The binder covered a mostly helical face of the bacterial large ribosomal subunit protein bL17, where aromatic rings and small alanines lie among lysines and arginines. Every structure and outcome here came from computational prediction, and no affinity was measured.

Target sequence: MRHKNGYRKLGRTSSHRAALLKNLTIAIVKNGKIETTLEKAKELRSYVEKLITRARKGDFNAHKFVFAALQDKEATNMLVNEVAPKFATKNGGYTRIIKTRTRRGDAAEMAYIELINE

Starting minibinder sequence: QNAEDEIDAIDLFFSNMNEYMKIIKENGAEKKVLELNPESGVFLKLGDLMMSPEDNYDALGEIYKKYSISELIKLFAKYEDKIEDIAEAVQ

This is the structural model for those sequences.
Amino acid sequence: MRHKNGYRKLGRTSSHRAALLKNLTIAIVKNGKIETTLEKAKELRSYVEKLITRARKGDFNAHKFVFAALQDKEATNMLVNEVAPKFATKNGGYTRIIKTRTRRGDAAEMAYIELINE
Amino acid sequence: QNAEDEIDAIDLFFSNMNEYMKIIKENGAEKKVLELNPESGVFLKLGDLMMSPEDNYDALGEIYKKYSISELIKLFAKYEDKIEDIAEAVQ
């Protein structure tokens, strides 16, 4: 009973993959877009959009949550003060993925993932 | 392995950690938590700093240099049942 907590799912994510998601998210926040594999872009979209949705909830301290996730002061301030407010009237649809090319070495499908800035 | 699971895990961690540490601090039970393991004290420290995270970015940053969020959640899960017992007992 007490040993069955939902956050124990975190133990299934490797520390390398968690660090990758964090670093790529920081890059998106600071630069507006990145290029990566299509598969990573789709995963990153889910992460980034959920983080933005949590950052703009009124009953939650966005700085607390975002800083814990990103562990980067500048990216946290940008996400909470600039990015999240822009999407106050939306539920989802904060990013888009644009397929770009097939990478030669391993034939990976590549894509841009970017914040919608309108 | 779902990226959304990590976000949910962080959310649940803060919910539980904040709830238990607030009760422990309000009832003066900090020494019991530290008796579990000196490392458990980081959760008491986080609880204090999270009251005003914007004012405590530097101190929070020092903790995050030592522990990733994944490491903090795993450490908390290791002691959570006992921390919860302490919180329940003092309430």
């Amino acid at each position: 009973m007490r040993h069955k907590n939902g956050y124990r799912k975190l133990g299934r994510t490797s520390s390398h993959r968690a660090a990758l998601l964090k670093n790529l998210t920081i890059a998106i926040v600071k630069n507006g877009k990145i290029e990566t594999t299509l598969e990573k872009a789709k995963e990153l979209r889910s992460y980034v959009e959920k983080l933005i949705t949590r950052a703009r909830k009124g009953d939650f301290n966005a700085h607390k949550f975002v800083f814990a996730a990103l562990q980067d002061k500048e990216a946290t301030n940008m996400l909470v003060n600039e990015v999240a407010p822009k999407f106050a009237t939306k539920n989802g649809g904060y990013t888009r993925i644009i397929k770009t090319r097939t990478r030669r070495g391993d034939a990976a499908e590549m894509a841009y993932i970017e914040l919608i800035n309108e | 392995q779902n990226a959304e699971d990590e976000i949910d895990a962080i959310d649940l961690f803060f919910s539980n950690m904040n709830e238990y540490m607030k009760i422990i601090k309000e009832n003066g039970a900090e020494k019991k938590v530290l008796e579990l393991n000196p490392e458990s004290g980081v959760f008491l420290k986080l609880g204090d700093l999270m009251m005003s995270p914007e004012d405590n970015y530097d101190a929070l940053g020092e903790i995050y240099k030592k522990y990733s969020i994944s490491e903090l959640i795993k450490l908390f899960a290791k002691y959570e049942d006992k921390i919860e017992d302490i919180a329940e007992a003092v309430q």

In the starting model, the binder's first helix ran across target Tyr47, Lys50, Arg54 and Phe65. Its fourth helix lay against target Phe67, and its fifth reached target Tyr7. Each variant was made from the best design so far, which I call the template.

For the binder carrying P53Y, predicted association with the target was strongly disfavored relative to the template. Binder Pro53 sat in the loop between helices 3 and 4, resting against target Lys64. With tyrosine there, no reliable binding arrangement emerged. Proline restricts the backbone and takes up little room, so a large aromatic replacement may have loosened the loop or crowded the target. The starting design remained the template.

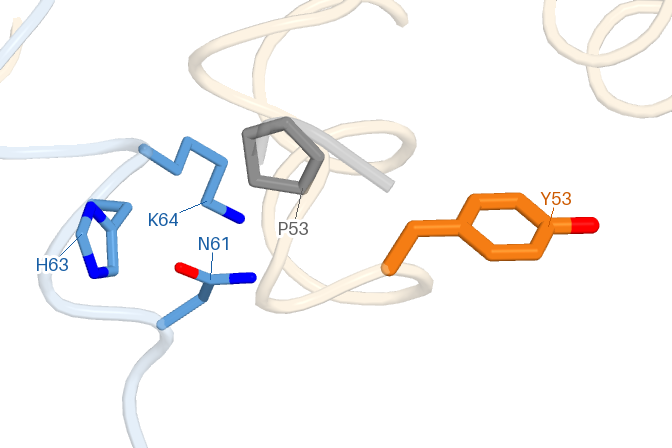
P53Y overlaid on the template's pose, with the old side chain in gray, the new one in orange, and target Asn61, His63 and Lys64 in blue. Throughout, dashed lines are the polar contacts of just the one model drawn; the text goes by what most predictions agree on, which may be fewer bonds.

The A9W, G61I and Y64N variant was predicted to be far less able to bind, and it was dropped. In the template, binder Ala9 lay against target Tyr7, Gly61 grazed target Phe67, and Tyr64 covered target Phe67, Ala68 and Gln71. The variant could not be placed with confidence. Added bulk at the small positions and loss of the aromatic ring were both plausible causes, but their effects could not be separated.

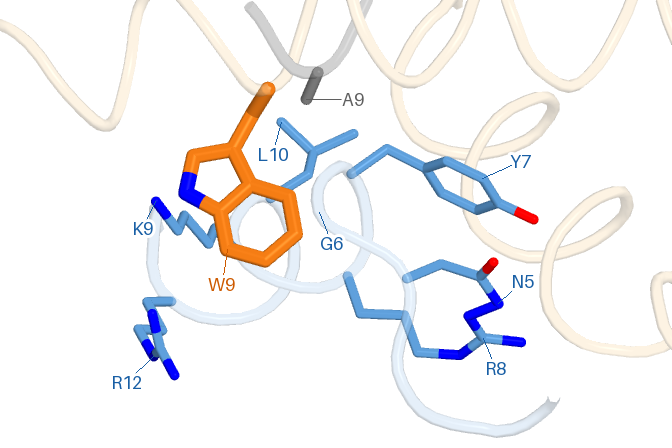
A9W overlaid on the template's pose, near target Tyr7, Arg8 and Leu10.

Carrying N16Y, Y57D and D81Q, the modelled complex appeared less stable than the template, which was retained. Tyr57, on binder helix 4, had hydrogen-bonded to target His63 and leaned on target Phe67, Lys73 and Thr76. The variant adopted a different pose, with Asp57 hydrogen-bonding to target Thr13 and Ser15 instead. Binder positions 16 and 81 lost only marginal contacts, so I suspect the missing tyrosine most, although it was never mutated alone.

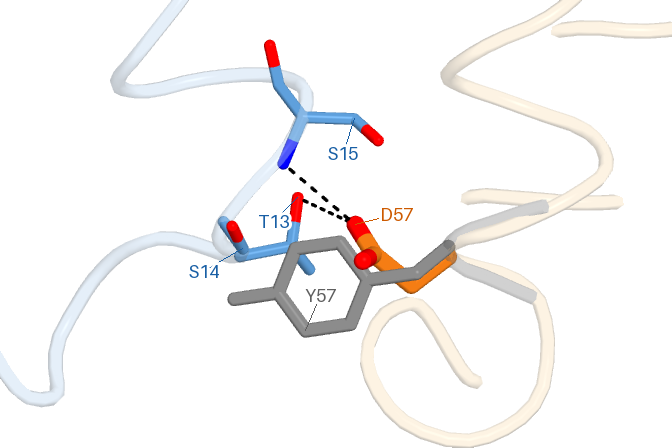
Y57D with target Thr13, Ser14 and Ser15, the old binder overlaid on the new pose.

The binder was changed by D5N, D11E and D85L. What followed for predicted binding was severe impairment, with no dependable pose, and the mutations were discarded. Binder Asp11 had formed a salt bridge with target Arg54 while lying against target Phe65. Binder Asp5 only brushed target Lys9, and Asp85 had no lasting contact. Glutamate keeps the charge but adds a methylene, which may have misplaced the acid at position 11, though the other mutations could have contributed.

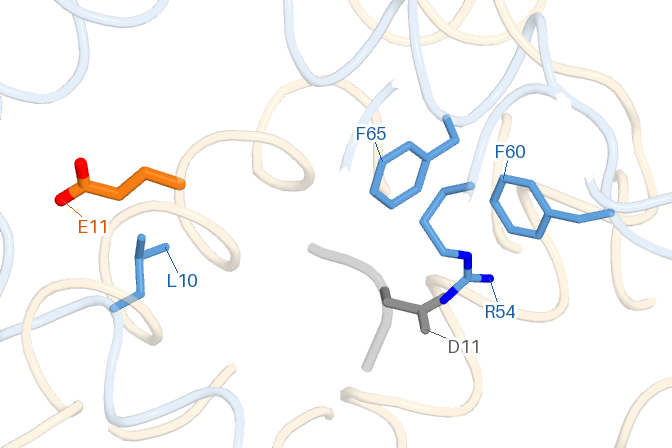
D11E overlaid on the template's pose, near target Arg54, Phe60 and Phe65.

The predicted consequence of D85T was preserved binding. Neither aspartate nor threonine at this site on binder helix 5 engaged the target consistently. Elsewhere, the salt bridge from binder Asp58 to target Lys73 disappeared, which suggested that this pairing was dispensable. With no clear gain, the template kept Asp85.

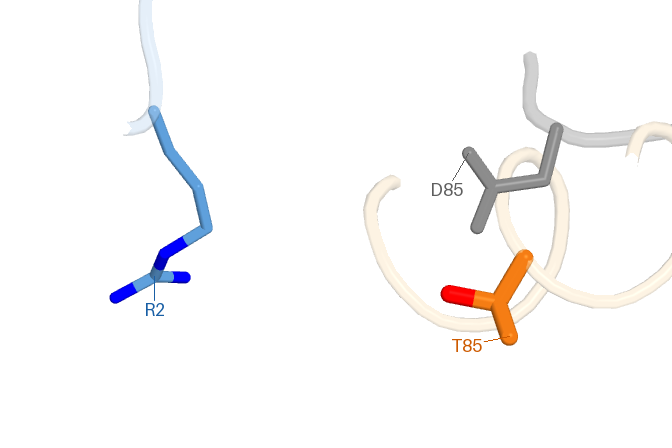
D85T shown with target Arg2.

With Y64F, the computed association was heavily disfavored relative to the template, so the tyrosine stayed. Phenylalanine retained the ring that had met target Phe67, Ala68 and Gln71, yet the model no longer settled on a trustworthy complex. That pointed to a role for the hydroxyl. Binder Tyr64 had shown no hydrogen bond to the target, however, so the contacts did not explain the size of the loss.

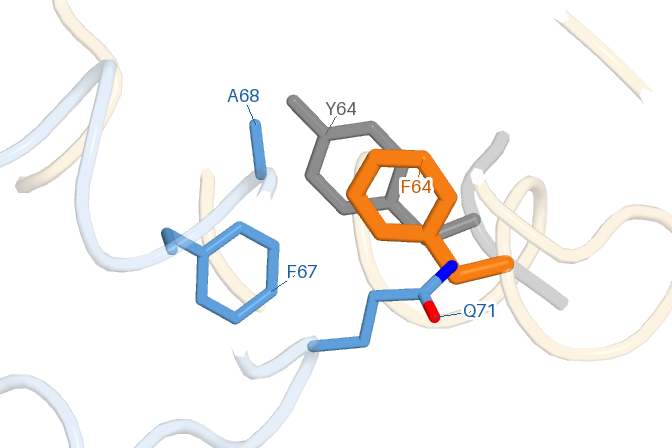
Y64F beside target Phe67, Ala68 and Gln71.

The D11W variant was expected to leave the binder much less able to bind, and it was set aside. Tryptophan removed the charge that had paired with target Arg54 and put a bulky ring system where aspartate had fitted against target Phe65. No convincing pose remained. Together with the earlier variant containing D11E, this suggested that the site needed a short acid, despite its aromatic neighbor.

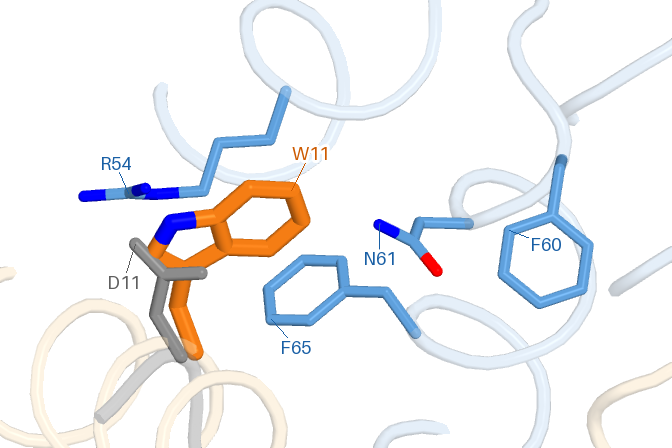
D11W with target Arg54, Phe60, Asn61 and Phe65.

Carrying I7W, the complex appeared far less stable in prediction, and the template was unchanged. Ile7, on binder helix 1, had nestled among target Tyr47, Lys50, Leu51 and Phe65, whereas the tryptophan variant had no well-defined placement. Both side chains are hydrophobic, so shape was the likelier problem: a recess suited to isoleucine probably could not take a broad, rigid indole.

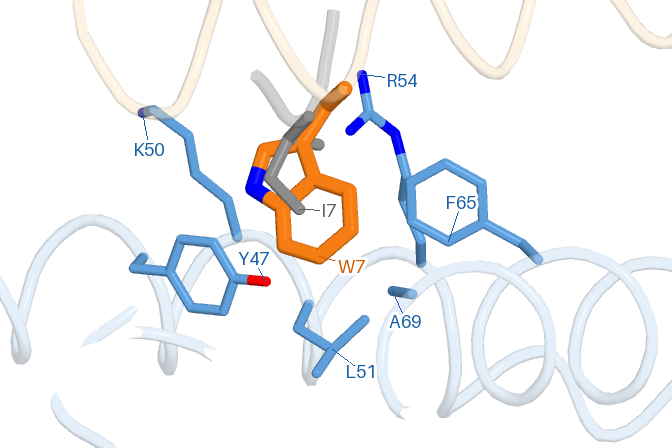
I7W among target Tyr47, Lys50, Leu51 and Phe65.

The binder was changed by E6L, I10M and S70V, and what followed was enhanced predicted binding. Binder Leu6 kept the glutamate's contact with target Tyr47 and added target Ala18. Met10 retained target Phe65 and Ala69 while also reaching Ala68. Val70, like the serine before it, only skimmed the region around target Leu10 and Ala18. Elsewhere, binder Asp5 met target Lys9, and binder Ser68 hydrogen-bonded to target Ser15. Broader nonpolar coverage by helix 1 was a reasonable explanation, though no mutation was tested separately. All three entered the template.

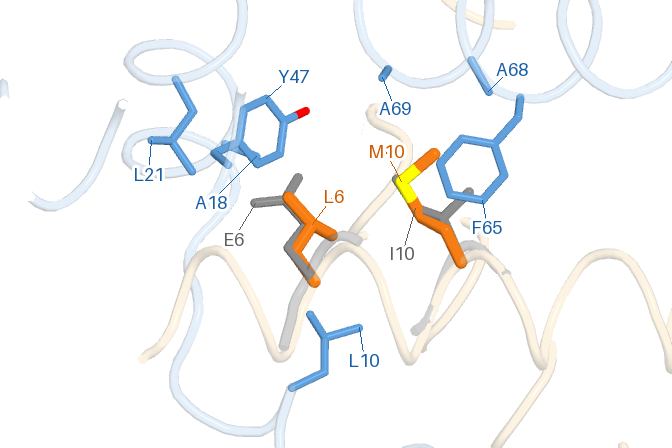
E6L and I10M with target Ala18, Tyr47, Phe65, Ala68 and Ala69.

The computed consequence of I83F was essentially unchanged binding. This position on binder helix 5 made no persistent target contact with either side chain, so the added ring apparently had nothing to contribute to the interface. The template kept Ile83.

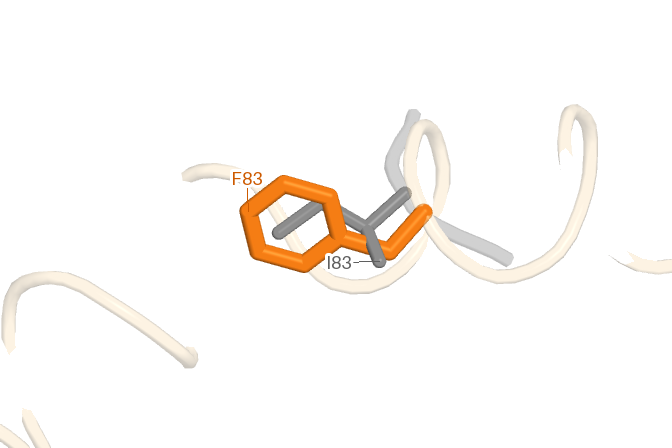
I83F, with no target residue near enough to be drawn.

For the binder carrying D55V, predicted association was strongly favored over the template. Asp55, in the loop before binder helix 4, had made no stable contact, whereas valine settled against target Phe60, His63 and Lys64. A compact nonpolar group probably suited those rings and the lysine's hydrocarbon stem better than a carboxylate, which is costly to strip of water.

The effects spread beyond the loop. Binder Leu49 gained a backbone hydrogen bond to target Lys64, while binder Ala9 touched target Tyr7 and binder Asn16 hydrogen-bonded to it. Some packing was lost, including binder Asp5 with target Lys9 and binder Phe14 with target Lys64. Val55 was carried forward in the new template.

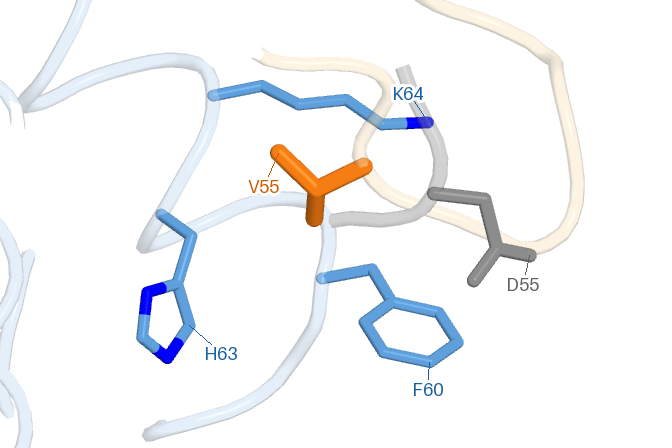
D55V with target Phe60, His63 and Lys64, the old binder overlaid on the new pose.

The Q1W, V55E and Y64E variant was predicted to leave the binder far less able to bind, and it was not kept. Binder Trp1 turned glancing contacts into packing and hydrogen bonds around target Thr13 and Arg17. However, Glu55 gave up the patch that valine had covered, and Glu64 kept only target Gln71, losing Phe67 and Ala68. Backbone hydrogen bonds from binder Leu49 and Ser52 to target Lys64 also vanished. Placing acids against two largely nonpolar patches probably outweighed anything gained at the terminus.

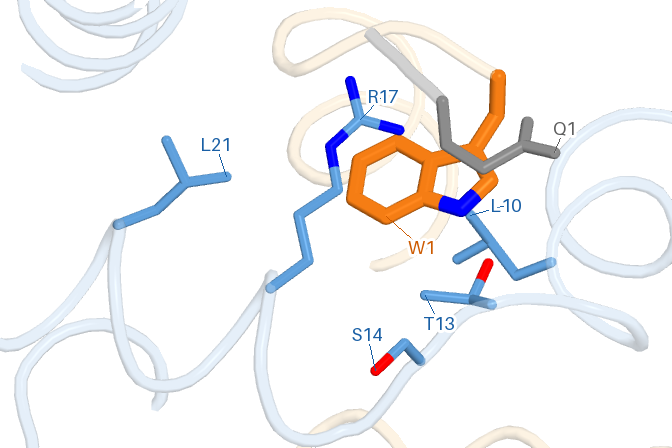
Q1W near target Leu10, Thr13 and Arg17.

Carrying A3F, E4D and D8Q, the modelled complex appeared about as stable as the template, which stayed in place. Binder Phe3 kept the alanine's contacts with target Leu21 and Glu43 but lost Tyr47. Gln8 gave up the salt bridge to target Lys50, while Asp4 formed one with that lysine and preserved the hydrogen bond to target Ser46. An acid one helical turn away may thus have compensated for the one removed.

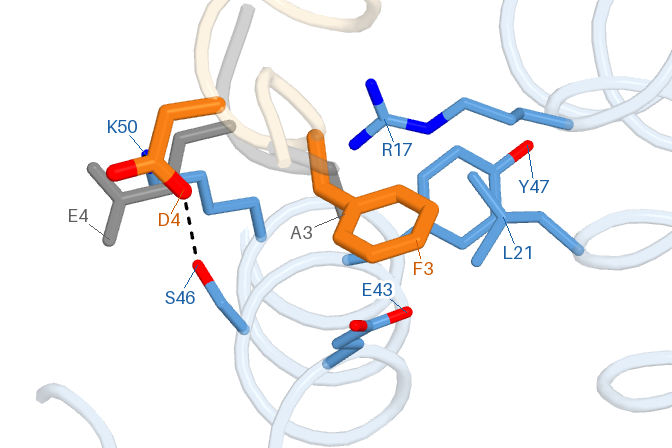
A3F and E4D with target Leu21, Glu43, Ser46, Tyr47 and Lys50.

The binder was changed by L49F, with no net effect on predicted binding. This residue on binder helix 3 hydrogen-bonded to target Lys64 through its backbone, and phenylalanine did the same. A main-chain interaction can survive a side-chain swap if the fold holds, which probably happened here. Leu49 was retained.

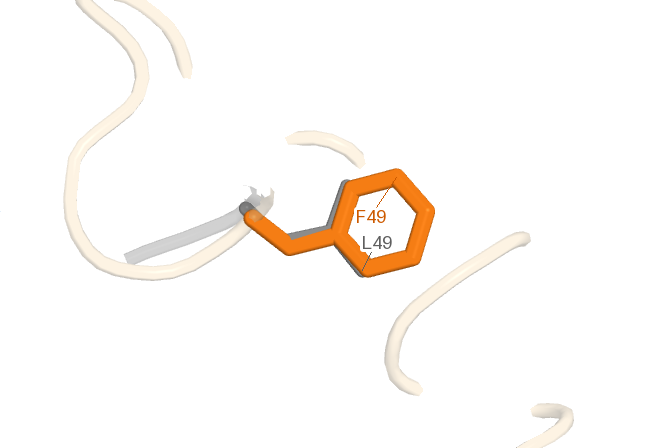
L49F, with no target residue within drawing range.

The expected consequence of F14I, E54V and V55W was weakened binding, so none was adopted. Binder Phe14 had spanned target Phe65 and Ala68, but isoleucine reached only Phe65. Val54 preserved the backbone hydrogen bond to target Lys64, and Trp55 met the same target residues as valine had. Reduced coverage at position 14 or excess bulk at 55 could have been responsible. New contacts from binder Tyr67 and Ile69 evidently did not make up the difference.

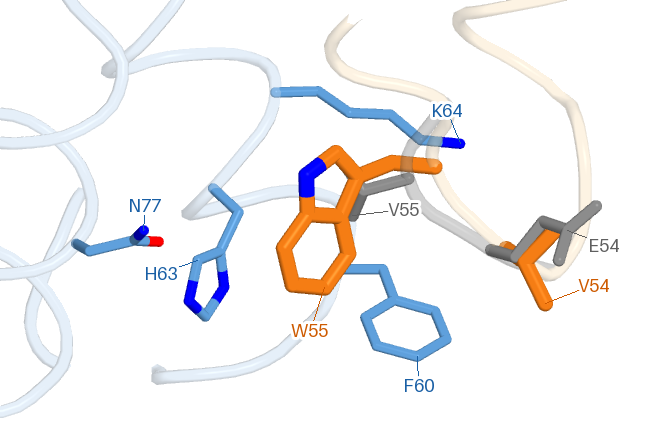
V55W and E54V beside target Phe60, His63, Lys64 and Asn77.

For the binder carrying A3M, D8E and D81Y, computed association was strongly disfavored, and the template was kept. Binder Ala3 had fitted against target Leu21, Glu43 and Tyr47. Asp8 had paired with target Lys50, and in this template Asp81 formed salt bridges with target Lys4 and Arg8. The variant gave no credible pose. Losing the charge at 81, lengthening the acid at 8 or enlarging residue 3 might each have played a part.

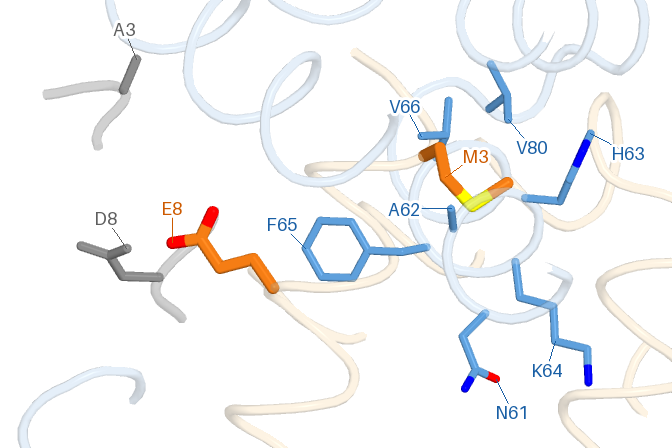
A3M and D8E overlaid on the template's pose, with target His63, Lys64 and Phe65 among the residues drawn.

The best design overall carried E6L, I10M, D55V and S70V. It had a confidently modelled interface and was predicted to bind far better than the starting design.

Final sequence: QNAEDLIDAMDLFFSNMNEYMKIIKENGAEKKVLELNPESGVFLKLGDLMMSPEVNYDALGEIYKKYSIVELIKLFAKYEDKIEDIAEAVQ

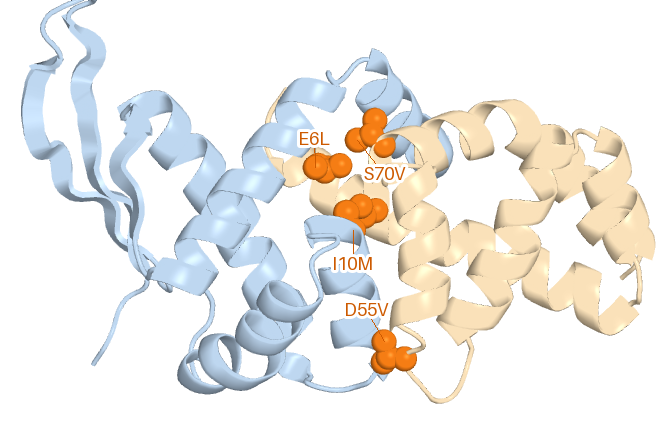
The whole final complex, with the target in pale blue, the binder in pale orange, and side chains that differ from the start as orange spheres.

Against this target, the predictions favored nonpolar side chains sized to their sites. On binder helix 1, that meant Ile7 between target Tyr47 and Phe65, supported by Leu6, Met10 and Phe14, although the evidence for those three came only from combined mutations. The clearest single gain was a compact valine at binder position 55, facing target Phe60, His63 and Lys64. The models also preferred keeping Pro53 in that loop and binder Tyr57 and Tyr64 around target Phe67, with even phenylalanine falling short at 64.

Acids were favored where they had a basic partner: binder Asp11 for target Arg54, an aspartate at binder position 8 or perhaps 4 for target Lys50, and probably binder Asp81 for target Lys4 and Arg8. The swaps at binder positions 49, 83 and 85 made little difference. The predictions argued against tryptophan at binder positions 7 and 11, against an acid at 55 and, less directly, against replacing the helix 4 tyrosines at 57 and 64 with smaller polar or acidic residues.